# Designing a minibinder for AF_1993

The target is the uncharacterized protein AF_1993 from Archaeoglobus fulgidus.

Target sequence: NYYYEANYDKELVAYDEGVFNDRVHFTSELLGPGTYRIIAGGTGIVEDIEIIDRSGNVVAKHEDTTNLLYGSSNSFVVRVNYAPPNPGEEYEATIEIYRYVEK

Starting binder sequence: SKVRITIKIEADSPEEAKKLFEEILKFALELARKLGITVRYRIKIEDGTIEIEIFVEAEDPEVAREFAKKIEQLAREIADQMGVKVEITIEVE

Structure prediction before any mutation:
């Protein structure tokens, strides 16, 4: 973990935040090939982080983390799905996506 | 055809685990390029372990299986040379 981070520079490629009271999702621009760190946060529930290929197909769904280290040899889109912690409750949702580049 | 290769690396030091992980990923990307296929990967880094999941989809099932076999062979060979423990699971859909 720490050693991986120390050997690479990170470039912020997407950031967003908002306040909501219903289910919402964030969808990134098309990201190029490479290794990315995807951090979904806030005070709501992060239901999953989906990986979408250039054709619009969901090719992966990650329900077990809000801090995903993921990569591809081709372009892809990230979609993060959020839900309120309780029905109708106001919550904050955040997303940060970094691309790793070798020093 | 879809194949998932899961490699769990348990090494005495983070440096050894990282070295093995980087060699596996470099080889996987190079092989995928040669075969004209797309690979995707997820990396999990926890105290003393690195787990990489490599996902490949190819029209020809033999191509996907050959990819997985070569990745497994490389991972086991380097792990043995380094004295590092690996667990490898290959799942075919």
């Amino acid at each position: 973990n720490y050693y991986y981070e120390a050997n690479y520079d990170k470039e912020l490629v997407a950031y967003d935040e908002g306040v909501f009271n219903d289910r919402v999702h964030f969808t990134s621009e098309l990201l190029g090939p490479g290794t990315y760190r995807i951090i979904a946060g806030g005070t709501g529930i992060v239901e999953d982080i989906e990986i979408i290929d250039r054709s619009g197909n969901v090719v992966a769904k990650h329900e077990d983390t809000t801090n995903l280290l993921y990569g591809s040899s081709n372009s892809f889109v990230v979609r993060v799905n959020y839900a309120p912690p309780n029905p109708g409750e106001e919550y904050e949702a955040t997303i940060e996506i970094y691309r790793y580049v070798e020093k | 055809s879809k194949v998932r290769i899961t490699i769990k690396i348990e090494a005495d030091s983070p440096e050894e685990a990282k070295k093995l992980f980087e060699e596996i990923l470099k080889f996987a990307l190079e092989l995928a390029r040669k075969l004209g296929i797309t690979v995707r990967y997820r990396i999990k880094i926890e105290d003393g372990t690195i787990e990489i999941e490599i996902f490949v989809e190819a029209e020809d099932p033999e191509v996907a299986r050959e990819f997985a076999k070569k990745i497994e062979q490389l991972a086991r060979e380097i792990a043995d040379q380094m004295g590092v423990k690996v667990e490898i699971t290959i799942e075919v859909e």

All structures, and the effects of every swap, are computed predictions rather than measurements.

## 1. F21L+F55R

How does F21L+F55R look for binding? Mildly promising: predicted binding improves slightly over the start. In the binder's first helix, the smaller Leu21 rests against target Tyr4, as Phe21 did. Position 55, on the binder's third strand, has no lasting target contact with either side chain. The contacts do not explain the gain, and neither swap can be credited alone. This mutant becomes the running best.

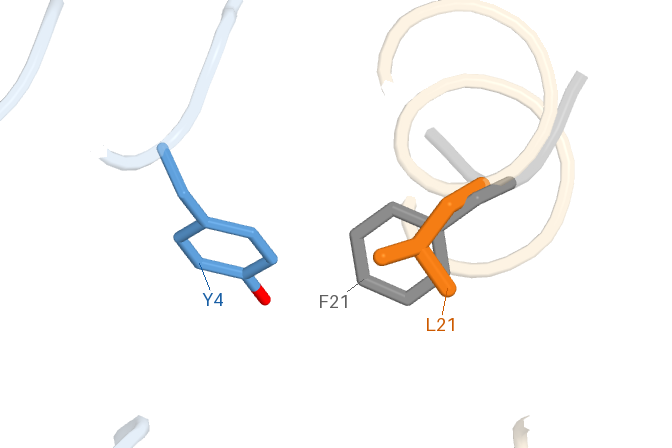
F21L is shown beside target Tyr4, with the old side chain gray, the new one orange and the target blue. In every panel, a dashed line is a polar contact in that particular model; the text counts only contacts that most of the models share.

## 2. L29T

Would the binder bind better or worse after L29T? Worse, by the prediction, so Leu29 stays. This first-helix leucine lies against target Ser73, a contact that threonine loses. Binder Arg42 also leaves target His62, and new hydrogen bonds from binder Lys18 and Glu22 do not compensate. Threonine may be too short here, and it is less suited to a helix.

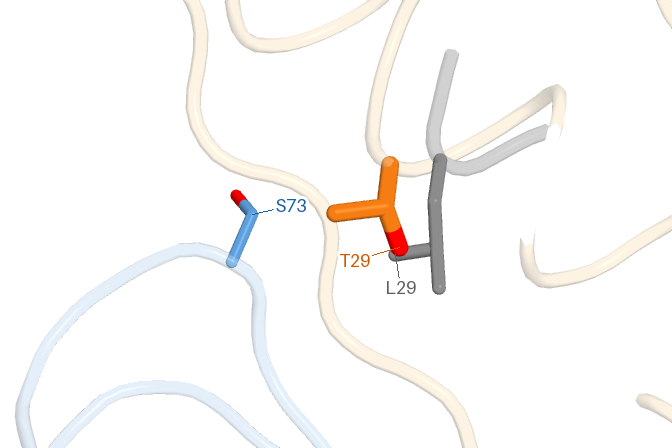
L29T is shown with target Ser73.

## 3. T38Y+R55F

Is complex formation favoured or disfavoured by T38Y+R55F? Disfavoured in the prediction, and the running best stands. On the binder's second strand, Thr38 hydrogen-bonds to target Asn74, whereas Tyr38 only leans on it. The backbone of binder Val39 also loses its hydrogen bond to target Ser72. The lost bonds may explain the decline, though position 55 could contribute without touching the target.

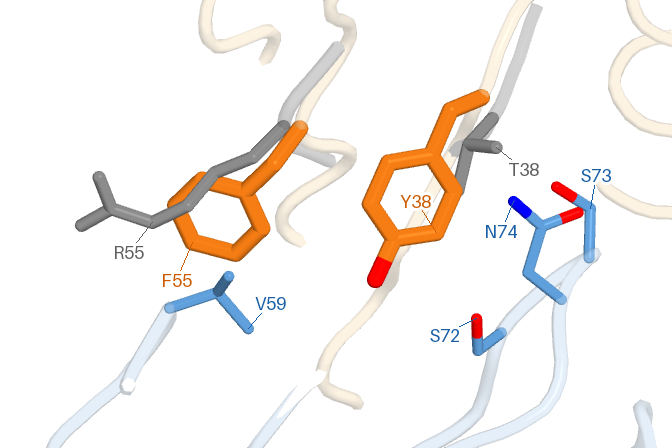
T38Y+R55F is shown with target Val59, Ser72, Ser73 and Asn74.

## 4. L21M+R55F

What happens to binding in the L21M+R55F mutant? It is predicted to stay put, and neither swap is kept. Binder Met21 takes over leucine's contact with target Tyr4, suggesting that either hydrophobic side chain can serve, while Phe55 stays off the interface. Binder Glu22 gains a hydrogen bond to target Tyr8 as binder Val39 loses one to target Ser72.

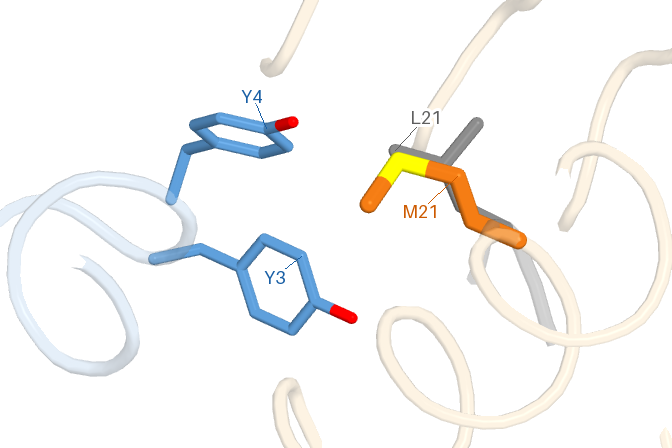
L21M is shown with target Tyr3 and Tyr4.

## 5. L25F+R55F

Is L25F+R55F an upgrade? No, it is a large predicted downgrade and is dropped. In the binder's first helix, residue 25 only grazes target Tyr4 before and after. Elsewhere, binder Leu29 loses target Ser73 and binder Val39 its bond to target Ser72, although new contacts form with target Tyr3 and His62. Since the previous mutant tolerates R55F, suspicion falls on Phe25, whose ring may crowd the helix out of position.

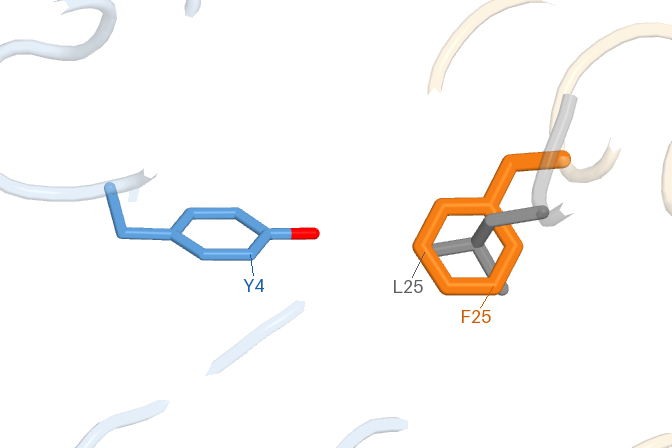
L25F is shown with target Tyr4.

## 6. A11G+A17L+R55F

If the running best acquires A11G+A17L+R55F, which direction would binding move? Slightly downward, the prediction suggests, so the swaps are left behind. In the binder's first helix, Leu17 brushes target Tyr3, which alanine did not reach, and binder Ile45 also meets that ring. Neither loop position 11 nor position 55 engages the target. Glycine's flexibility or leucine's bulk might carry a cost, but their effects cannot be separated.

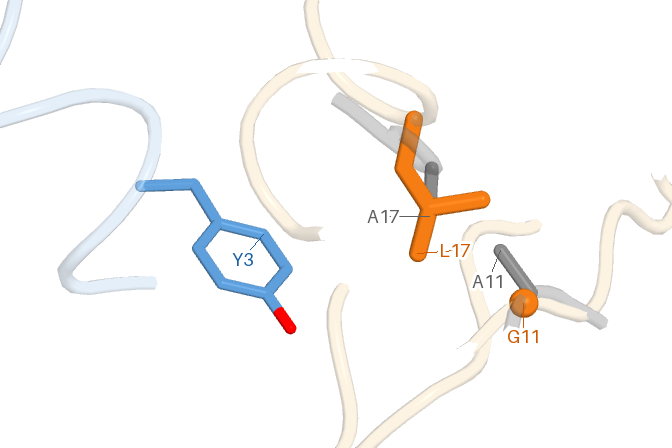
A11G+A17L is shown with target Tyr3.

## 7. R4E+R55F

How does R4E+R55F look for binding? Promising: predicted binding improves, making this the running best. Neither position 4, on the binder's first strand, nor position 55 holds a target contact before or after. Binder Glu22 gains a hydrogen bond to target Tyr8, but binder Val39 loses its bond to target Ser72, and binder Lys44 its salt bridge to target Asp64. These changes offer no clear reason for the improvement.

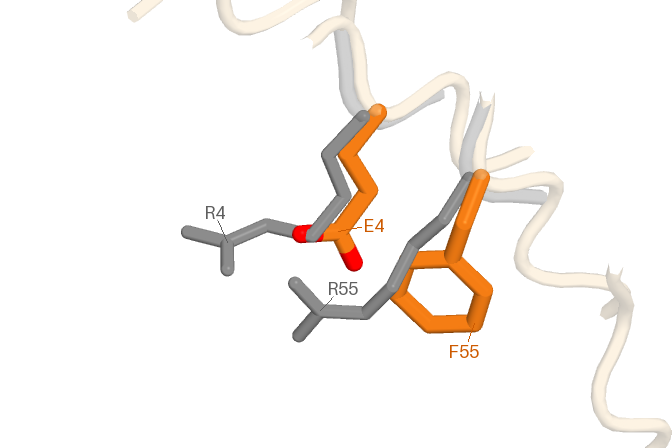
R4E+R55F is shown, with no target residue near enough to draw.

## 8. E4R+E57Y

Would the binder bind better or worse after E4R+E57Y? Worse, as modelled, so the running best is unchanged. The restored binder Arg4 stays clear of the target. On the third strand, Tyr57 skims target Val59, where Glu57 had no lasting contact. So light a touch may not repay the loss of two acidic side chains, though the cause is uncertain.

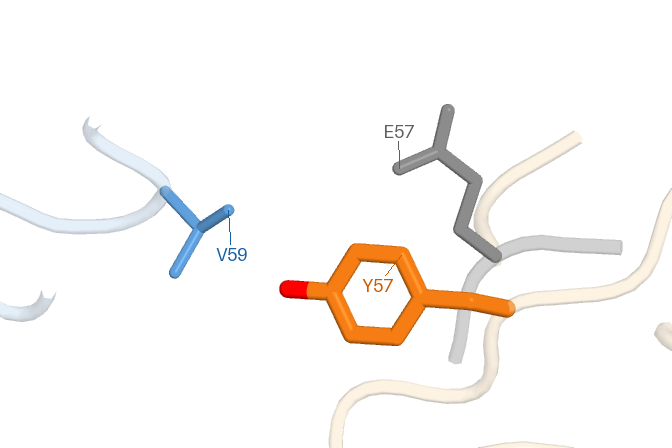
E57Y is shown with target Val59.

## 9. E4R+L29Y

Is complex formation favoured or disfavoured by E4R+L29Y? Neither; predicted formation is about the same, and the mutant is not adopted. Binder Tyr29 keeps leucine's contact with target Ser73, adds one with Ser72, and hydrogen-bonds to the target backbone at Gly34 and Ser72. Tyrosine therefore seems to fit, but its extra bonds either add little or are offset by Arg4 away from the interface.

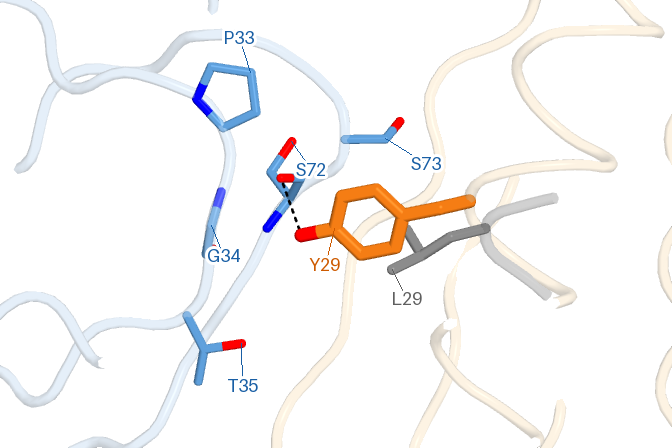
L29Y is shown with target Pro33, Gly34, Thr35, Ser72 and Ser73.

## 10. E4R+I54L

What happens to binding in the E4R+I54L mutant? It is expected to stay level, so the running best remains. Neither binder position 4 nor third-strand position 54 engages the target, though binder Ile43 slips off target Tyr4. Isoleucine to leucine is a conservative swap, and the level result suggests that Glu4 is not essential either.

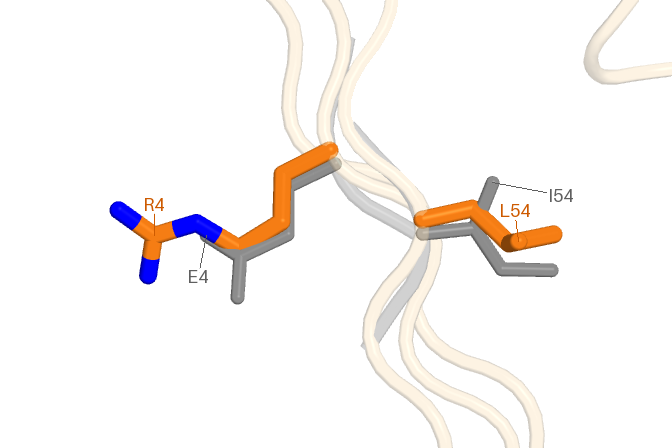
E4R+I54L is shown, with no target residue near enough to draw.

## 11. E4R+I45F

Is E4R+I45F an upgrade? No, a predicted downgrade, and it is set aside. On the binder's second strand, Ile45 sits against target Asn1 and Tyr4; Phe45 keeps both and adds target Leu69. Binder Arg42 trades its packing against target His62 for a hydrogen bond. The ring may fit less comfortably despite its wider reach, although Arg4 could share the blame.

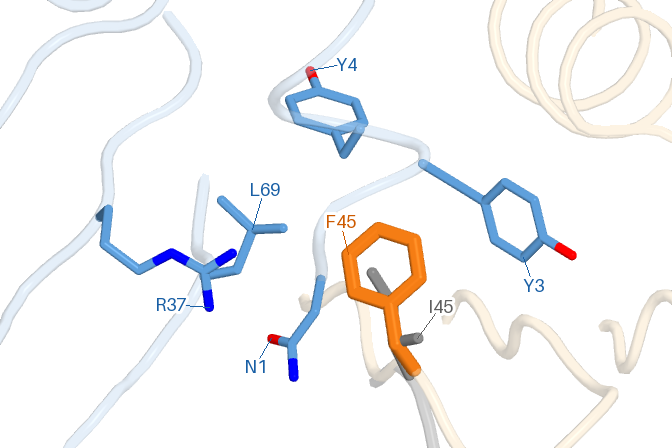
I45F is shown with target Asn1, Tyr3, Tyr4, Arg37 and Leu69.

## 12. E4R+E57I

If the running best acquires E4R+E57I, which way would binding move? Slightly downward, by the prediction, and neither swap is retained. Neither site has a lasting target contact before or after. Binder Ile43 loses target Tyr4, and binder Arg42 again switches to hydrogen bonding with target His62. Any effect is probably indirect, perhaps through the binder's more positive charge.

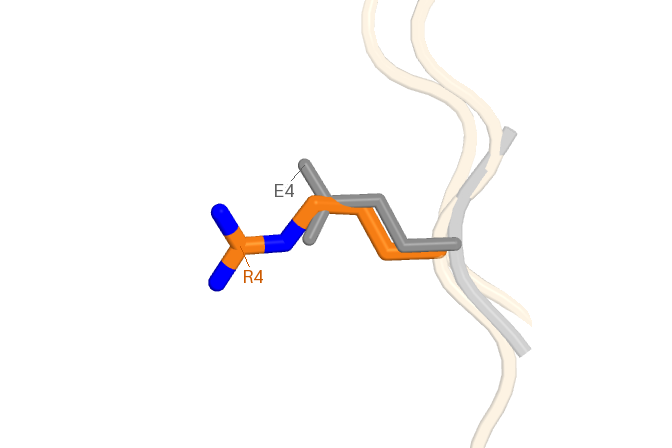
E4R is shown, with no target residue near enough to draw.

## 13. K18F+K19R+V39I+I50F

How does K18F+K19R+V39I+I50F look for binding? Promising: computed binding improves, and all four swaps enter the running best. In the binder's first helix, Lys18 touched only target Asn7, while Phe18 also lies against target Tyr3 and Tyr4. On the third strand, Phe50 keeps isoleucine's contact with target Tyr3. Binder position 19 stays off the interface, and binder Leu21 loses target Tyr4.

On the second strand, Ile39 keeps valine's backbone bonds to target Ser73 and regains the one to Ser72, while binder Tyr41 adds a hydrogen bond to the backbone of target Gly34. Gathering aromatic rings around the target's tyrosines is a plausible benefit, but no swap is tested alone.

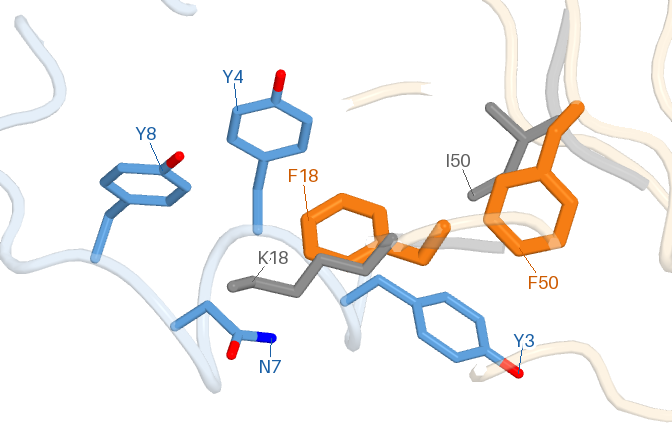
K18F+I50F is shown with target Tyr3, Tyr4, Asn7 and Tyr8.

## 14. Y41H

Would the binder bind better or worse after Y41H? Worse, according to the prediction, so Tyr41 stays on the second strand. His41 preserves the hydrogen bond to target Thr35 and the backbone pairing with target Gly71, but loses the bond to target Gly34 and the packing against Thr35 and Ser72. Its smaller ring probably cannot span this site. Binder Ile45 also leaves target Tyr4, and new contacts, including a salt bridge from binder Lys26 to target Glu102, do not make up the difference.

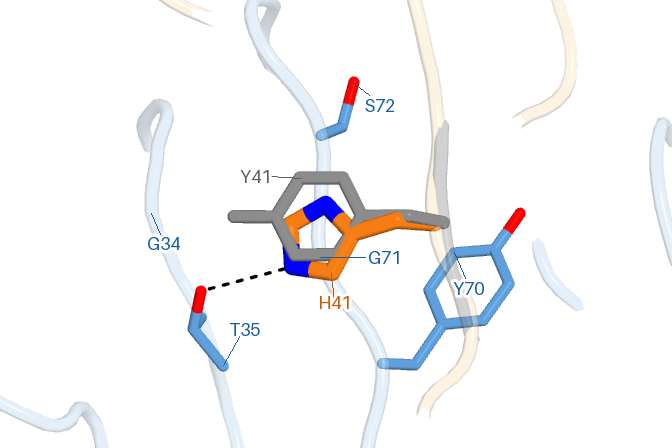
Y41H is shown with target Gly34, Thr35, Tyr70, Gly71 and Ser72.

## What the target wants from a binder

The overall best is mutant 13, predicted to bind far better than the start. It carries R4E+K18F+K19R+F21L+V39I+I50F, with position 55 back at its original phenylalanine.

Final binder sequence: SKVEITIKIEADSPEEAFRLLEEILKFALELARKLGITIRYRIKIEDGTFEIEIFVEAEDPEVAREFAKKIEQLAREIADQMGVKVEITIEVE

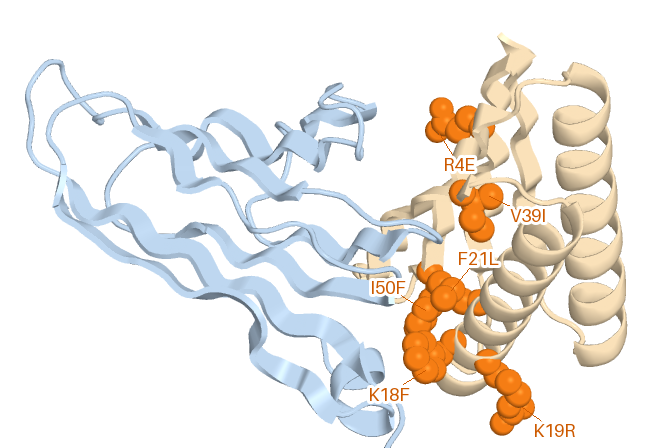
The final complex is shown with the target pale blue, the binder pale orange and side chains that differ from the start as orange spheres.

The predictions favour a binder strand whose backbone pairs with the target, joining binder positions 39, 41 and 43 to target Ser73, Gly71 and Leu69. Along it, small polar Thr38 bonds to target Asn74, and long aromatic Tyr41 reaches target Gly34 and Thr35. Binder Arg40 bonds to target Tyr70, and binder Arg42 forms a salt bridge with target Asp64.

They also favour hydrophobic cover for the target's helical Tyr3 and Tyr4, supplied by binder Pro14, Phe18, Ile43, Ile45 and Phe50. Nearby, binder Glu22 hydrogen-bonds to target Tyr8. Binder position 29 appears to need enough length to reach target Ser73, as leucine or tyrosine does.

The clearest swaps to avoid are L29T and Y41H, each unfavourable alone. Aromatic rings at binder positions 38, 45, 57 and especially 25 also accompany poorer predicted binding, though always alongside another swap. Added contacts do not by themselves make a better design.